Researcher: The target is Ferredoxin III from Pseudomonadota: MQTQTRDGRAWTPDYLLAIDARVCIGCGRCYKVCGRGVMTLMGVTDEDELVDPDEDDIERKVMALVDAGACIGCGACARVCPTNCQRHGAA

The starting minibinder is: GELVEAIAEIFADPDIPDEILLEIGQSFIKNVLKDDDDDDDDEEEVEAMIALAGELLDPDIAEKIKATYEEAKG

A model of the two together, with the target as the first chain:
Amino acid sequence: MQTQTRDGRAWTPDYLLAIDARVCIGCGRCYKVCGRGVMTLMGVTDEDELVDPDEDDIERKVMALVDAGACIGCGACARVCPTNCQRHGAA
Amino acid sequence: GELVEAIAEIFADPDIPDEILLEIGQSFIKNVLKDDDDDDDDEEEVEAMIALAGELLDPDIAEKIKATYEEAKG
């Protein structure tokens, strides 16, 4: 998506490229603000495997990037994230 | 720190194009209302976001976001 800032400068999308599961706390704010389905909640096992968040043996929950192609680069998820677990950049 | 405060910062950011702000608002509405089983408070969050859009965004963009909400709820 190519467009301009309100003052007419070229705007560059800042796409979500990665979520660091070691840092993410699973708060879900990014999921709520991003209605495009780019990320979803997952569970993490003792062996650091990503599984369905409803599994019995999960140690913690994190957000996982599941549809990078849906991202428009708006940056909203970065602004709501409390932990700096996300990496953004040019596609 | 509530989600509404973060949305206010997003809507106030002069570097984000109006077309992107429109997409953020419309996607939020559709996402929140689609997830209807667990979230009695979701309409309050959407209404707060619409109020912020009316305060912070171009009037035409704010009206489009509001129209999306009214269509989605009924």

Modeller: All structures and binding outcomes here are computed predictions, not laboratory measurements.

Researcher: The first mutant is A6D/D15N/D18L/S27N. Binder Ala6 and Ser27 rest on target Val80 and Gly35, while Asp15 and Asp18 form salt bridges with target Arg9 and Arg6. True or false: predicted binding changes very little.

Modeller: False; predicted binding improves, and this becomes the template for further changes. Asp6 adds a salt bridge to target Arg29, Asn15 hydrogen-bonds to target Arg9, Leu18 lies against target Arg6, and Asn27 makes only light contact. The new charge pair plausibly helps, though no change is isolated here.

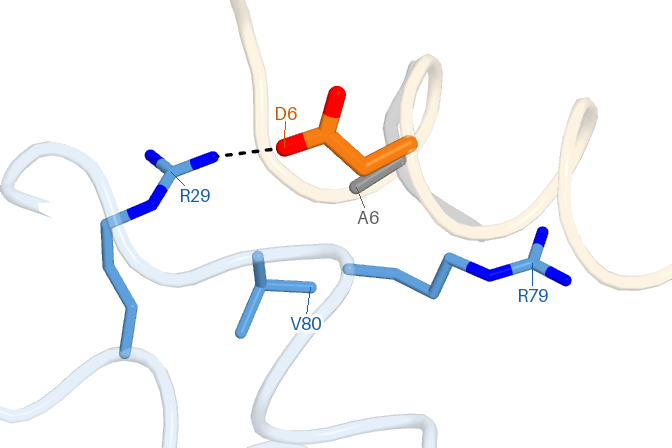
A6D, with the old side chain gray, the new one orange, and target Arg29, Arg79 and Val80 blue. In every panel, a dashed line is a polar contact in that particular model; only those that persist from model to model count as bonds in the text.

Researcher: Binder Ile24 contacts target Cys74 and Ala76, and Asn31 hydrogen-bonds to the target backbone at Tyr31 and Lys32. Glu9 and Asp42 only graze the target. Is E9L/I24L/N31L/D42E a help, a hindrance, or neither?

Modeller: A predicted hindrance, so the template stays. Leu24 loses target Ala76, and Leu31 touches target Tyr31 and Lys32 without hydrogen bonding. Leucine has no amide to offer that backbone, which may be part of the cost.

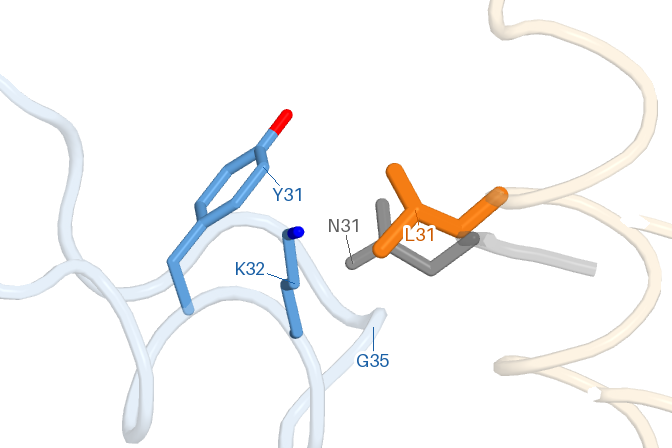
N31L beside target Tyr31, Lys32 and Gly35.

Researcher: Binder Asp6 pairs with target Arg29 and touches Val80. Quick check on D6A: gain, loss, or wash?

Modeller: A predicted loss. Ala6 still touches target Val80 but cannot form the salt bridge. Binder Glu2 pairs with target Arg29 instead, apparently an inadequate substitute for aspartate at position 6.

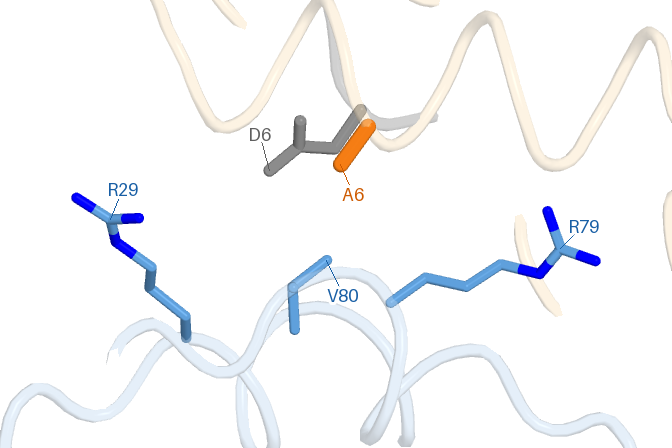
D6A beside target Arg29, Arg79 and Val80.

Researcher: Binder Leu3 sits against target Arg29, Lys32 and Val80, and Ile10 against target Ala76 and Arg79. Would L3K/D6E/I10L/N31D, which also alters that salt bridge and Asn31's backbone bonds, hurt the binder's grip?

Modeller: Yes, predicted binding weakens greatly, and the binder cannot be placed reliably. That leaves no contacts to interpret, although Lys3 might be repelled by target Arg29 and Lys32.

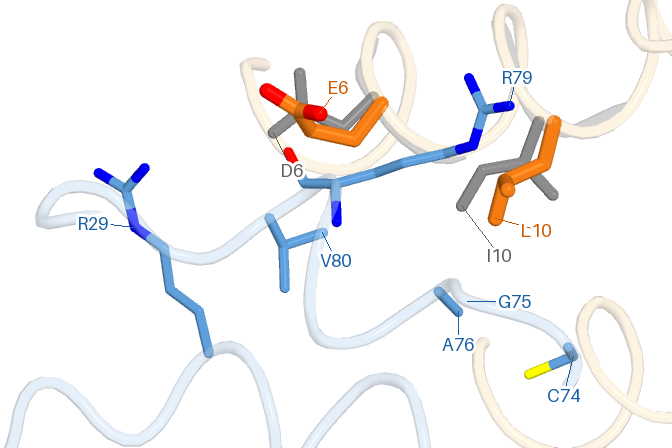
I10L and D6E near target Arg29, Ala76, Arg79 and Val80.

Researcher: Besides Ile10's contacts with target Ala76 and Arg79, binder Leu18 lies on target Arg6 and Lys34 brushes target Tyr31. Would you keep I10V/L18Q/K34Y or drop it?

Modeller: Drop it; modelled binding suffers. Val10 retains both partners, but Gln18 hardly reaches target Arg6 and Tyr34 finds no lasting contact. Reduced packing at position 18 may contribute.

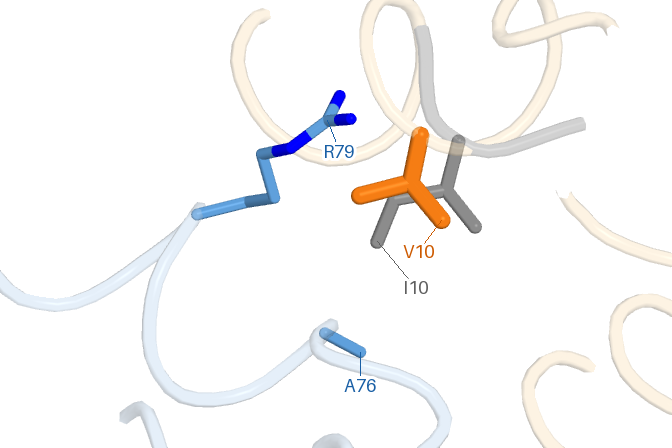
I10V beside target Ala76 and Arg79.

Researcher: Binder Ile20 nestles against target Trp11 and Cys74, while Glu2 and Leu21 skim target Arg29 and Arg6. Would you expect E2S/I20L/L21Y to help engagement?

Modeller: No, it is expected to hinder engagement severely, and no dependable bound arrangement emerges. A different shape at position 20 or extra bulk at 21 could be responsible, but that is conjecture.

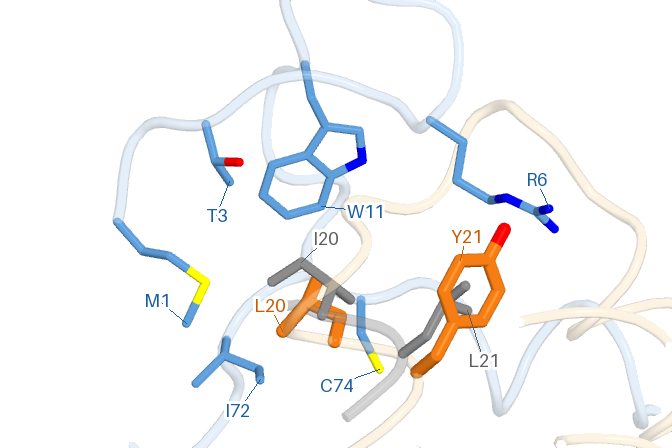
I20L and L21Y near target Arg6, Trp11 and Cys74.

Researcher: Binder Phe11 hydrogen-bonds through its backbone to target Arg6, Asn15 bonds to target Arg9, and Glu19 grazes target Thr3. True or false: F11Q/N15D/E19Y changes predicted binding very little.

Modeller: False; predicted binding deteriorates. Gln11 keeps the backbone bond, Asp15 forms a salt bridge with target Arg9, and Tyr19 reaches target Met1. These contacts do not explain the decline.

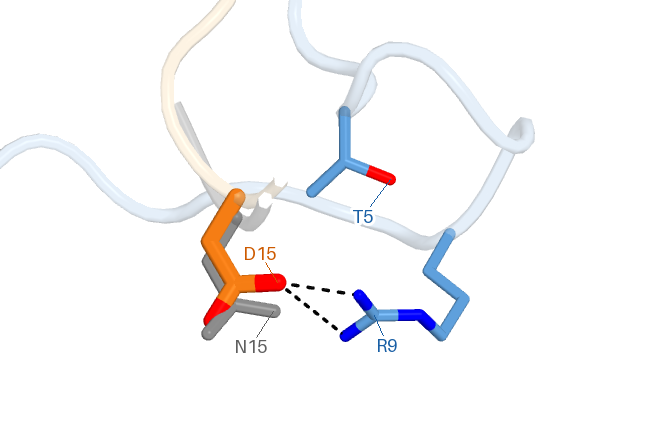
N15D beside target Thr5 and Arg9.

Researcher: Binder Ile16 lightly touches target Arg6, Trp11 and Arg79. Glu23 pairs with target Arg36 and contacts Ile72, while binder Glu43 has no stable partner. What is your verdict on I16M/E23L/E43V: help, hindrance, or neither?

Modeller: A predicted help, and this is the new template. Met16 adds a faint contact with target Cys74, while Leu23 keeps target Ile72 and gives up the salt bridge. Nonpolar side chains may suit this patch, though the credit cannot be divided.

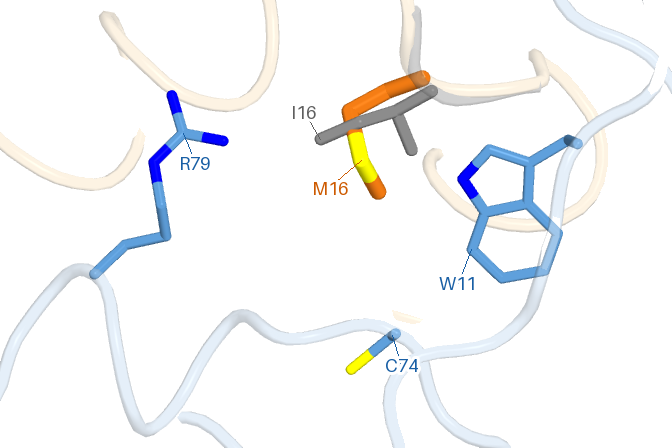
I16M beside target Trp11, Cys74 and Arg79.

Researcher: D6A/M16L/L23E replaces the binder's partners for target Arg29 and Ile72, along with the loosely engaged Met16. Gain, loss, or wash?

Modeller: A large predicted loss. Leu16 settles against target Trp11 and Cys74, and Glu23 regains target Arg36, but Ala6 loses its salt bridge. D6A is unfavorable alone, and the other changes probably add to the cost.

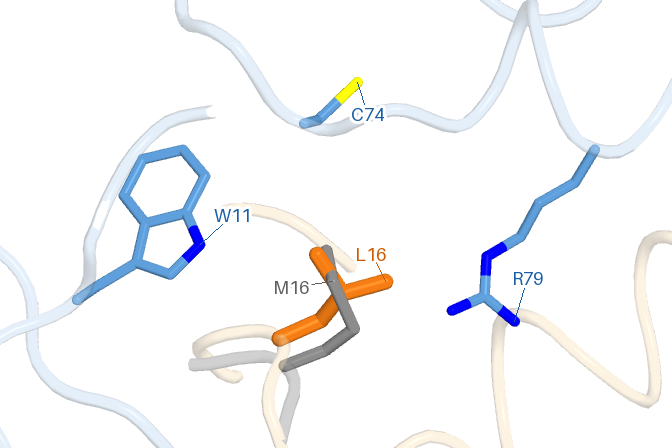
M16L beside target Trp11, Cys74 and Arg79.

Researcher: Binder Ile20 now contacts target Met1, Thr3, Trp11 and Cys74. Would I20V hurt the grip?

Modeller: No, it improves the predicted grip and joins the template. Val20 keeps all those partners except Thr3. Valine is smaller but still branches next to the backbone, so it may fit this hydrophobic spot more comfortably.

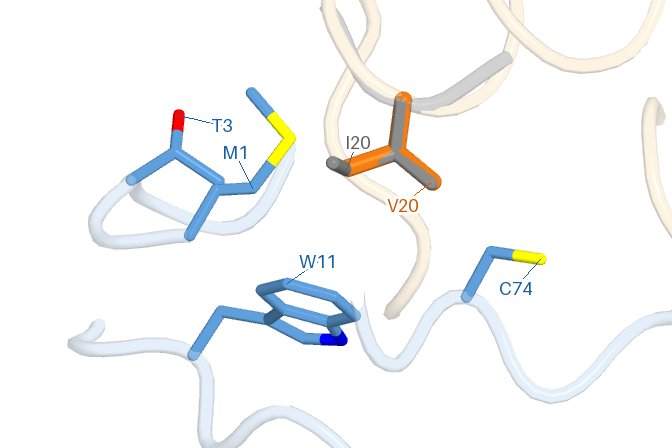
I20V among target Met1, Thr3, Trp11 and Cys74.

Researcher: Binder Glu9 skims target Arg79, while Asn15 and Lys34 hydrogen-bond to target Arg9 and Tyr31. Keep E9D/N15R/K34F or drop it?

Modeller: Drop it; predicted binding suffers badly. Asp9 remains peripheral, and both hydrogen bonds disappear. Phenylalanine has no side-chain donor, and Arg15 may be repelled by target Arg9.

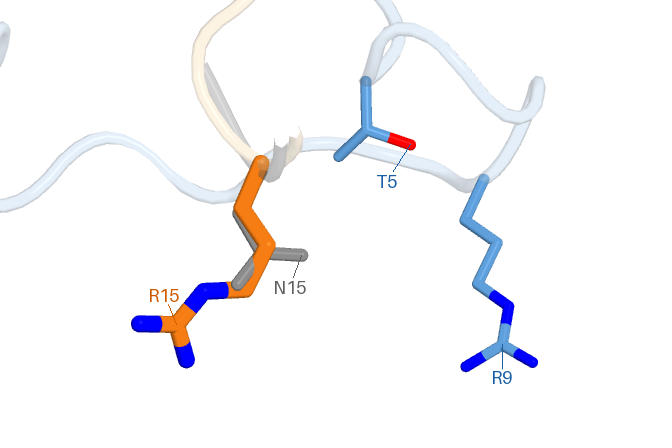
N15R beside target Thr5 and Arg9.

Researcher: Binder Ile24 rests on target Cys74 and Ala76, Asn31 bonds to the target backbone, and Met16 and Asp42 make glancing contacts. Should M16E/I24M/N31E/D42W help engagement?

Modeller: No, modelled engagement is far poorer. Met24 loses target Cys74, Glu31 loses the backbone bonds, and Glu16 stays marginal. Trp42 meets target Lys32, which parts from binder Val32 and Glu45. Disruption around that lysine is one likely cause.

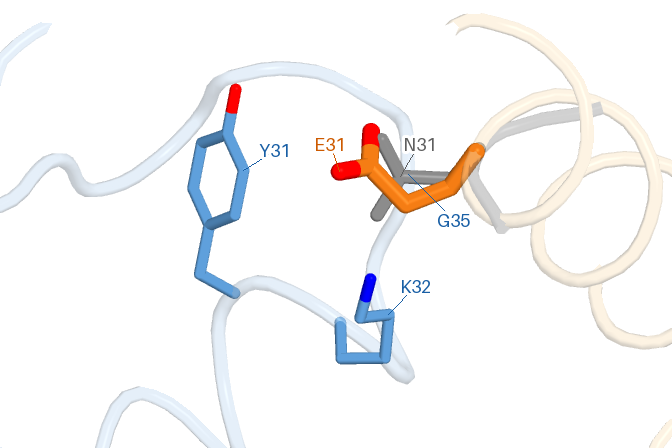
N31E beside target Tyr31, Lys32 and Gly35.

Researcher: Next to the lightly engaged Met16, binder Pro17 lies against target Thr3, Gln4 and Trp11. Phe28 contacts target Lys32. True or false: M16F/P17L/F28D makes little difference.

Modeller: False; predicted binding deteriorates sharply, with no trustworthy placement of the binder. Losing proline's rigidity or Phe28's nonpolar surface could matter, but there are no contacts to confirm either.

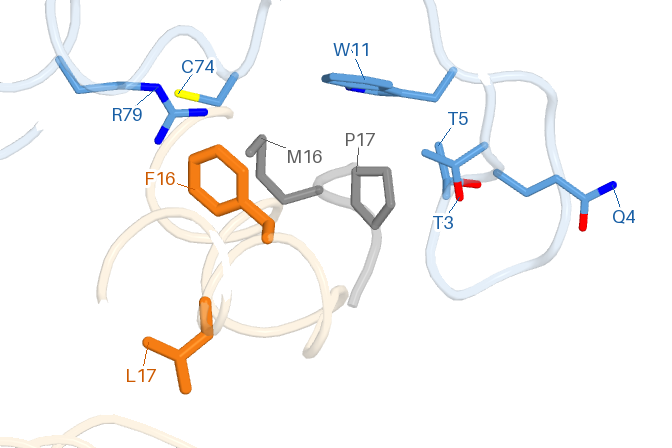
P17L and M16F, laid onto the template's pose, near target Thr3, Gln4, Trp11 and Cys74.

Researcher: Binder Asp6, Ile7 and Val32 meet target Arg29, Val33 and Lys32 respectively, and Met16 brushes target Cys74. Your verdict on D6A/I7L/M16Y/V32T: help, hindrance, or neither?

Modeller: A major predicted hindrance. Leu7 and Thr32 keep their partners, and Tyr16 hydrogen-bonds to the backbone of target Cys74. Losing Asp6's salt bridge probably explains part of the drop.

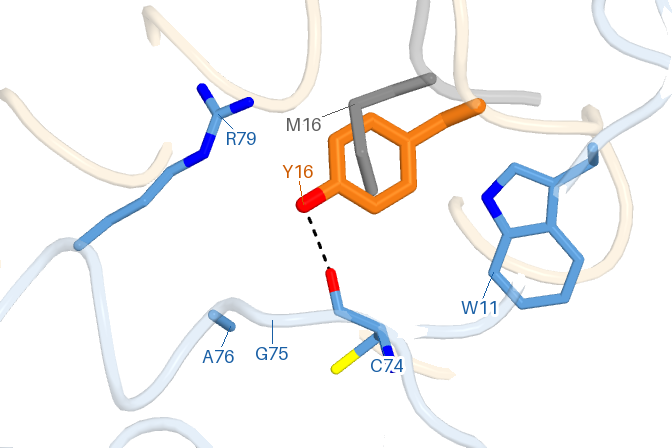
M16Y near target Trp11, Cys74 and Arg79.

Researcher: Binder Ala12 has no regular partner, Pro17 touches target Thr3, Gln4 and Trp11, and Glu19 and Lys34 hydrogen-bond to target Thr3 and Tyr31. Quick check on A12N/P17N/E19Q/K34R: gain, loss, or wash?

Modeller: A heavy predicted loss. Asn12 grazes target Arg6, Asn17 bonds to the backbone of target Gln4, and Arg34 keeps target Tyr31. However, positions 17 and 19 both release target Thr3, and the loop may be floppier without proline.

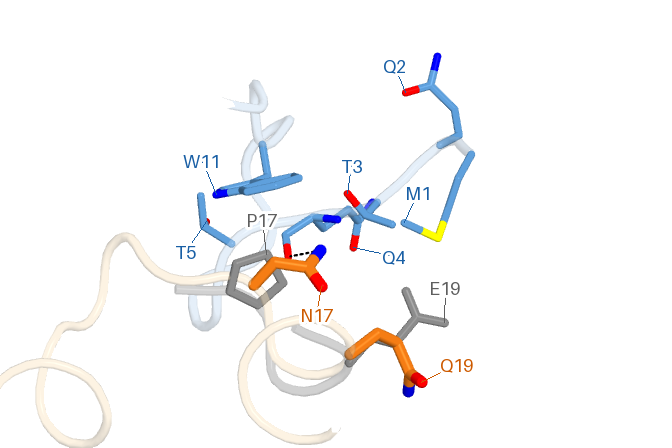
P17N and E19Q near target Thr3, Gln4 and Trp11.

Researcher: Binder Leu3 lies among target Arg29, Lys32 and Val80. Would L3D hurt the grip?

Modeller: Yes, it weakens predicted binding, even though Asp3 forms salt bridges with both basic residues. It trades target Val80 for Val33, which binder Ile7 no longer touches. Exposed charge pairs may not repay the loss of leucine's packing.

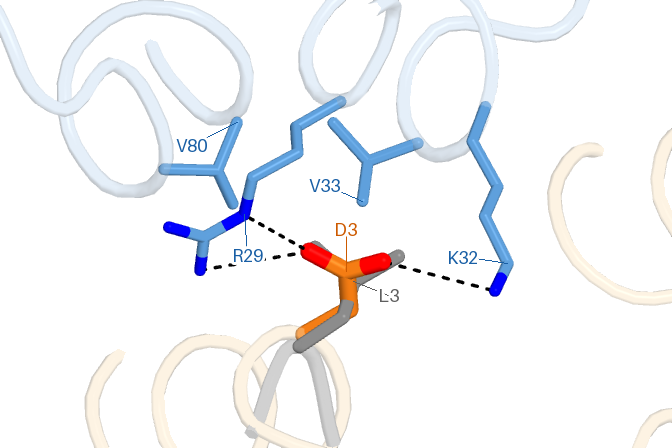
L3D among target Arg29, Lys32, Val33 and Val80.

Researcher: L3E/M16I/E19P/A67S changes that same leucine, the glancing Met16, Glu19 with its bond to target Thr3, and binder Ala67, which has no steady partner. Keep or drop?

Modeller: Drop it; computed binding falls steeply. Glu3 pairs with target Lys32 but misses Val80. In the binder, Ile16 and Pro19 make only slight contact, and Ser67 stays uninvolved. An acid again seems a poor replacement for Leu3, and losing the bond to target Thr3 may compound that.

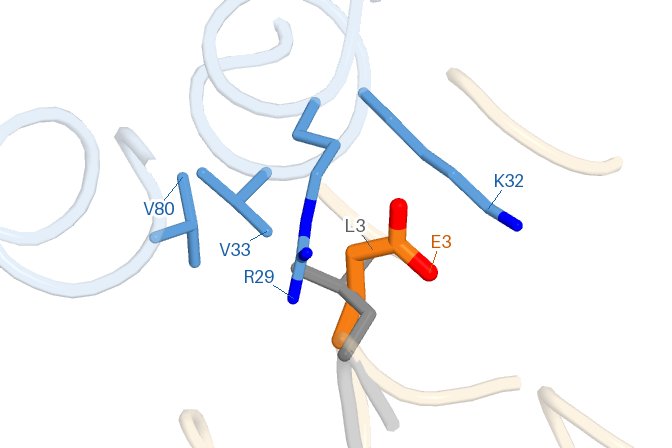
L3E among target Arg29, Lys32, Val33 and Val80.

Researcher: Binder Asp6, Asn15 and Leu18 engage target Arg29, Arg9 and Arg6, with Met16 skimming the last. Would you expect D6A/N15D/M16L/L18D to help?

Modeller: No, it is predicted to hinder engagement greatly. Asp15 and Asp18 form salt bridges with target Arg9 and Arg6, Leu16 touches lightly, and Ala6 loses target Arg29. Where an acid sits seems to matter more than simply adding charge pairs.

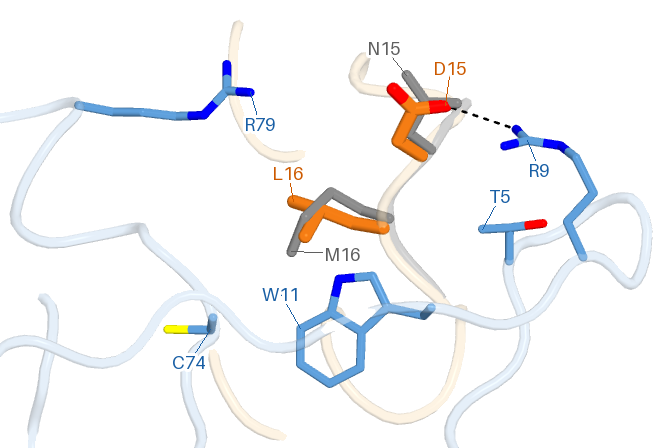
N15D and M16L near target Arg9, Trp11 and Cys74.

Researcher: Binder Asp6 and Glu45 pair with target Arg29 and Lys32, Val20 contacts target Met1, Trp11 and Cys74, and binder Ala12 is unengaged. True or false: D6E/A12R/V20S/E45R changes predicted binding very little.

Modeller: False; it deteriorates markedly in the prediction. Glu6 keeps target Arg29 but loses Val80, Ser20 retains only target Cys74, and neither new arginine finds a partner. Lost hydrophobic packing and the broken salt bridge to target Lys32 are plausible causes.

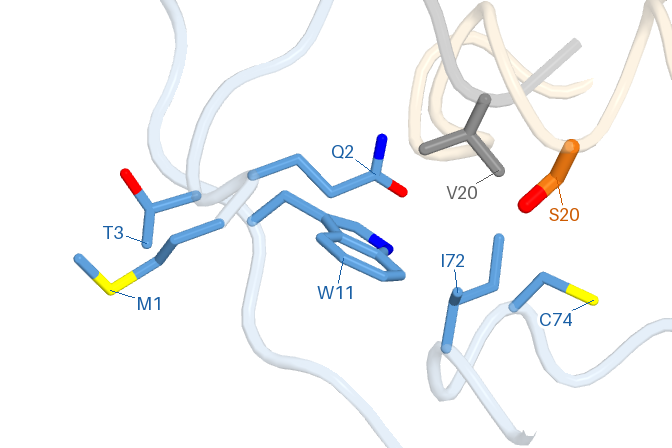
V20S near target Met1, Trp11 and Cys74.

Researcher: Which design comes out best?

Modeller: The template carrying A6D/D15N/I16M/D18L/I20V/E23L/S27N/E43V. It is predicted to bind far better than the start, with a confidently modelled interface. Its sequence is: GELVEDIAEIFADPNMPLEVLLLIGQNFIKNVLKDDDDDDDDVEEVEAMIALAGELLDPDIAEKIKATYEEAKG

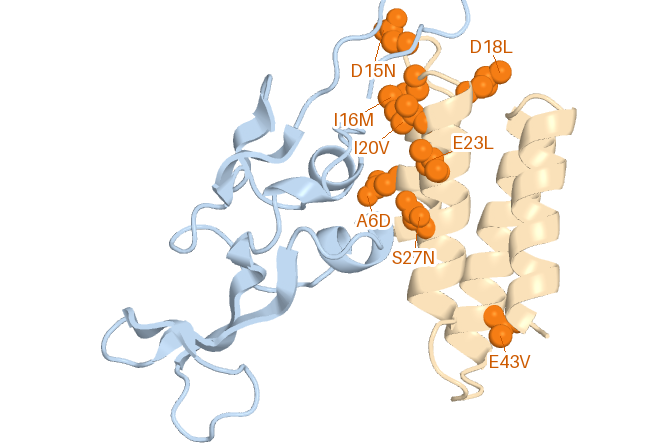
The final complex, with the target pale blue, the binder pale orange, and side chains that differ from the start as orange spheres.

Researcher: What does this target want from a binder?

Modeller: The predictions favor nonpolar packing supported by a few well-placed polar groups. On the binder's first helix, they favor leucine at position 3 against target Arg29, Lys32 and Val80, and aspartate at 6 to pair with that arginine. On the second helix, they favor a compact valine at 20 against target Met1, Trp11 and Cys74. Each of these is supported by a single change.

The other preferences come from combined changes and are less certain. They include proline at 17 against target Trp11, leucines at 18 and 23 against target Arg6 and Ile72, and isoleucines at 10 and 24 around target Ala76. The favored polar partners are Asn15 for target Arg9, Glu19 for target Thr3, Lys34 for target Tyr31, Glu45 for target Lys32, and Asn31 for the nearby target backbone.

The predictions argue against adding an acid wherever the target shows a positive charge, since mutants with acids at binder positions 3, 15, 18 or 23 gain salt bridges yet fare worse. They also suggest avoiding positive charges at 3, 15 and 45, a polar side chain at 20, and the loss of the amide at 31.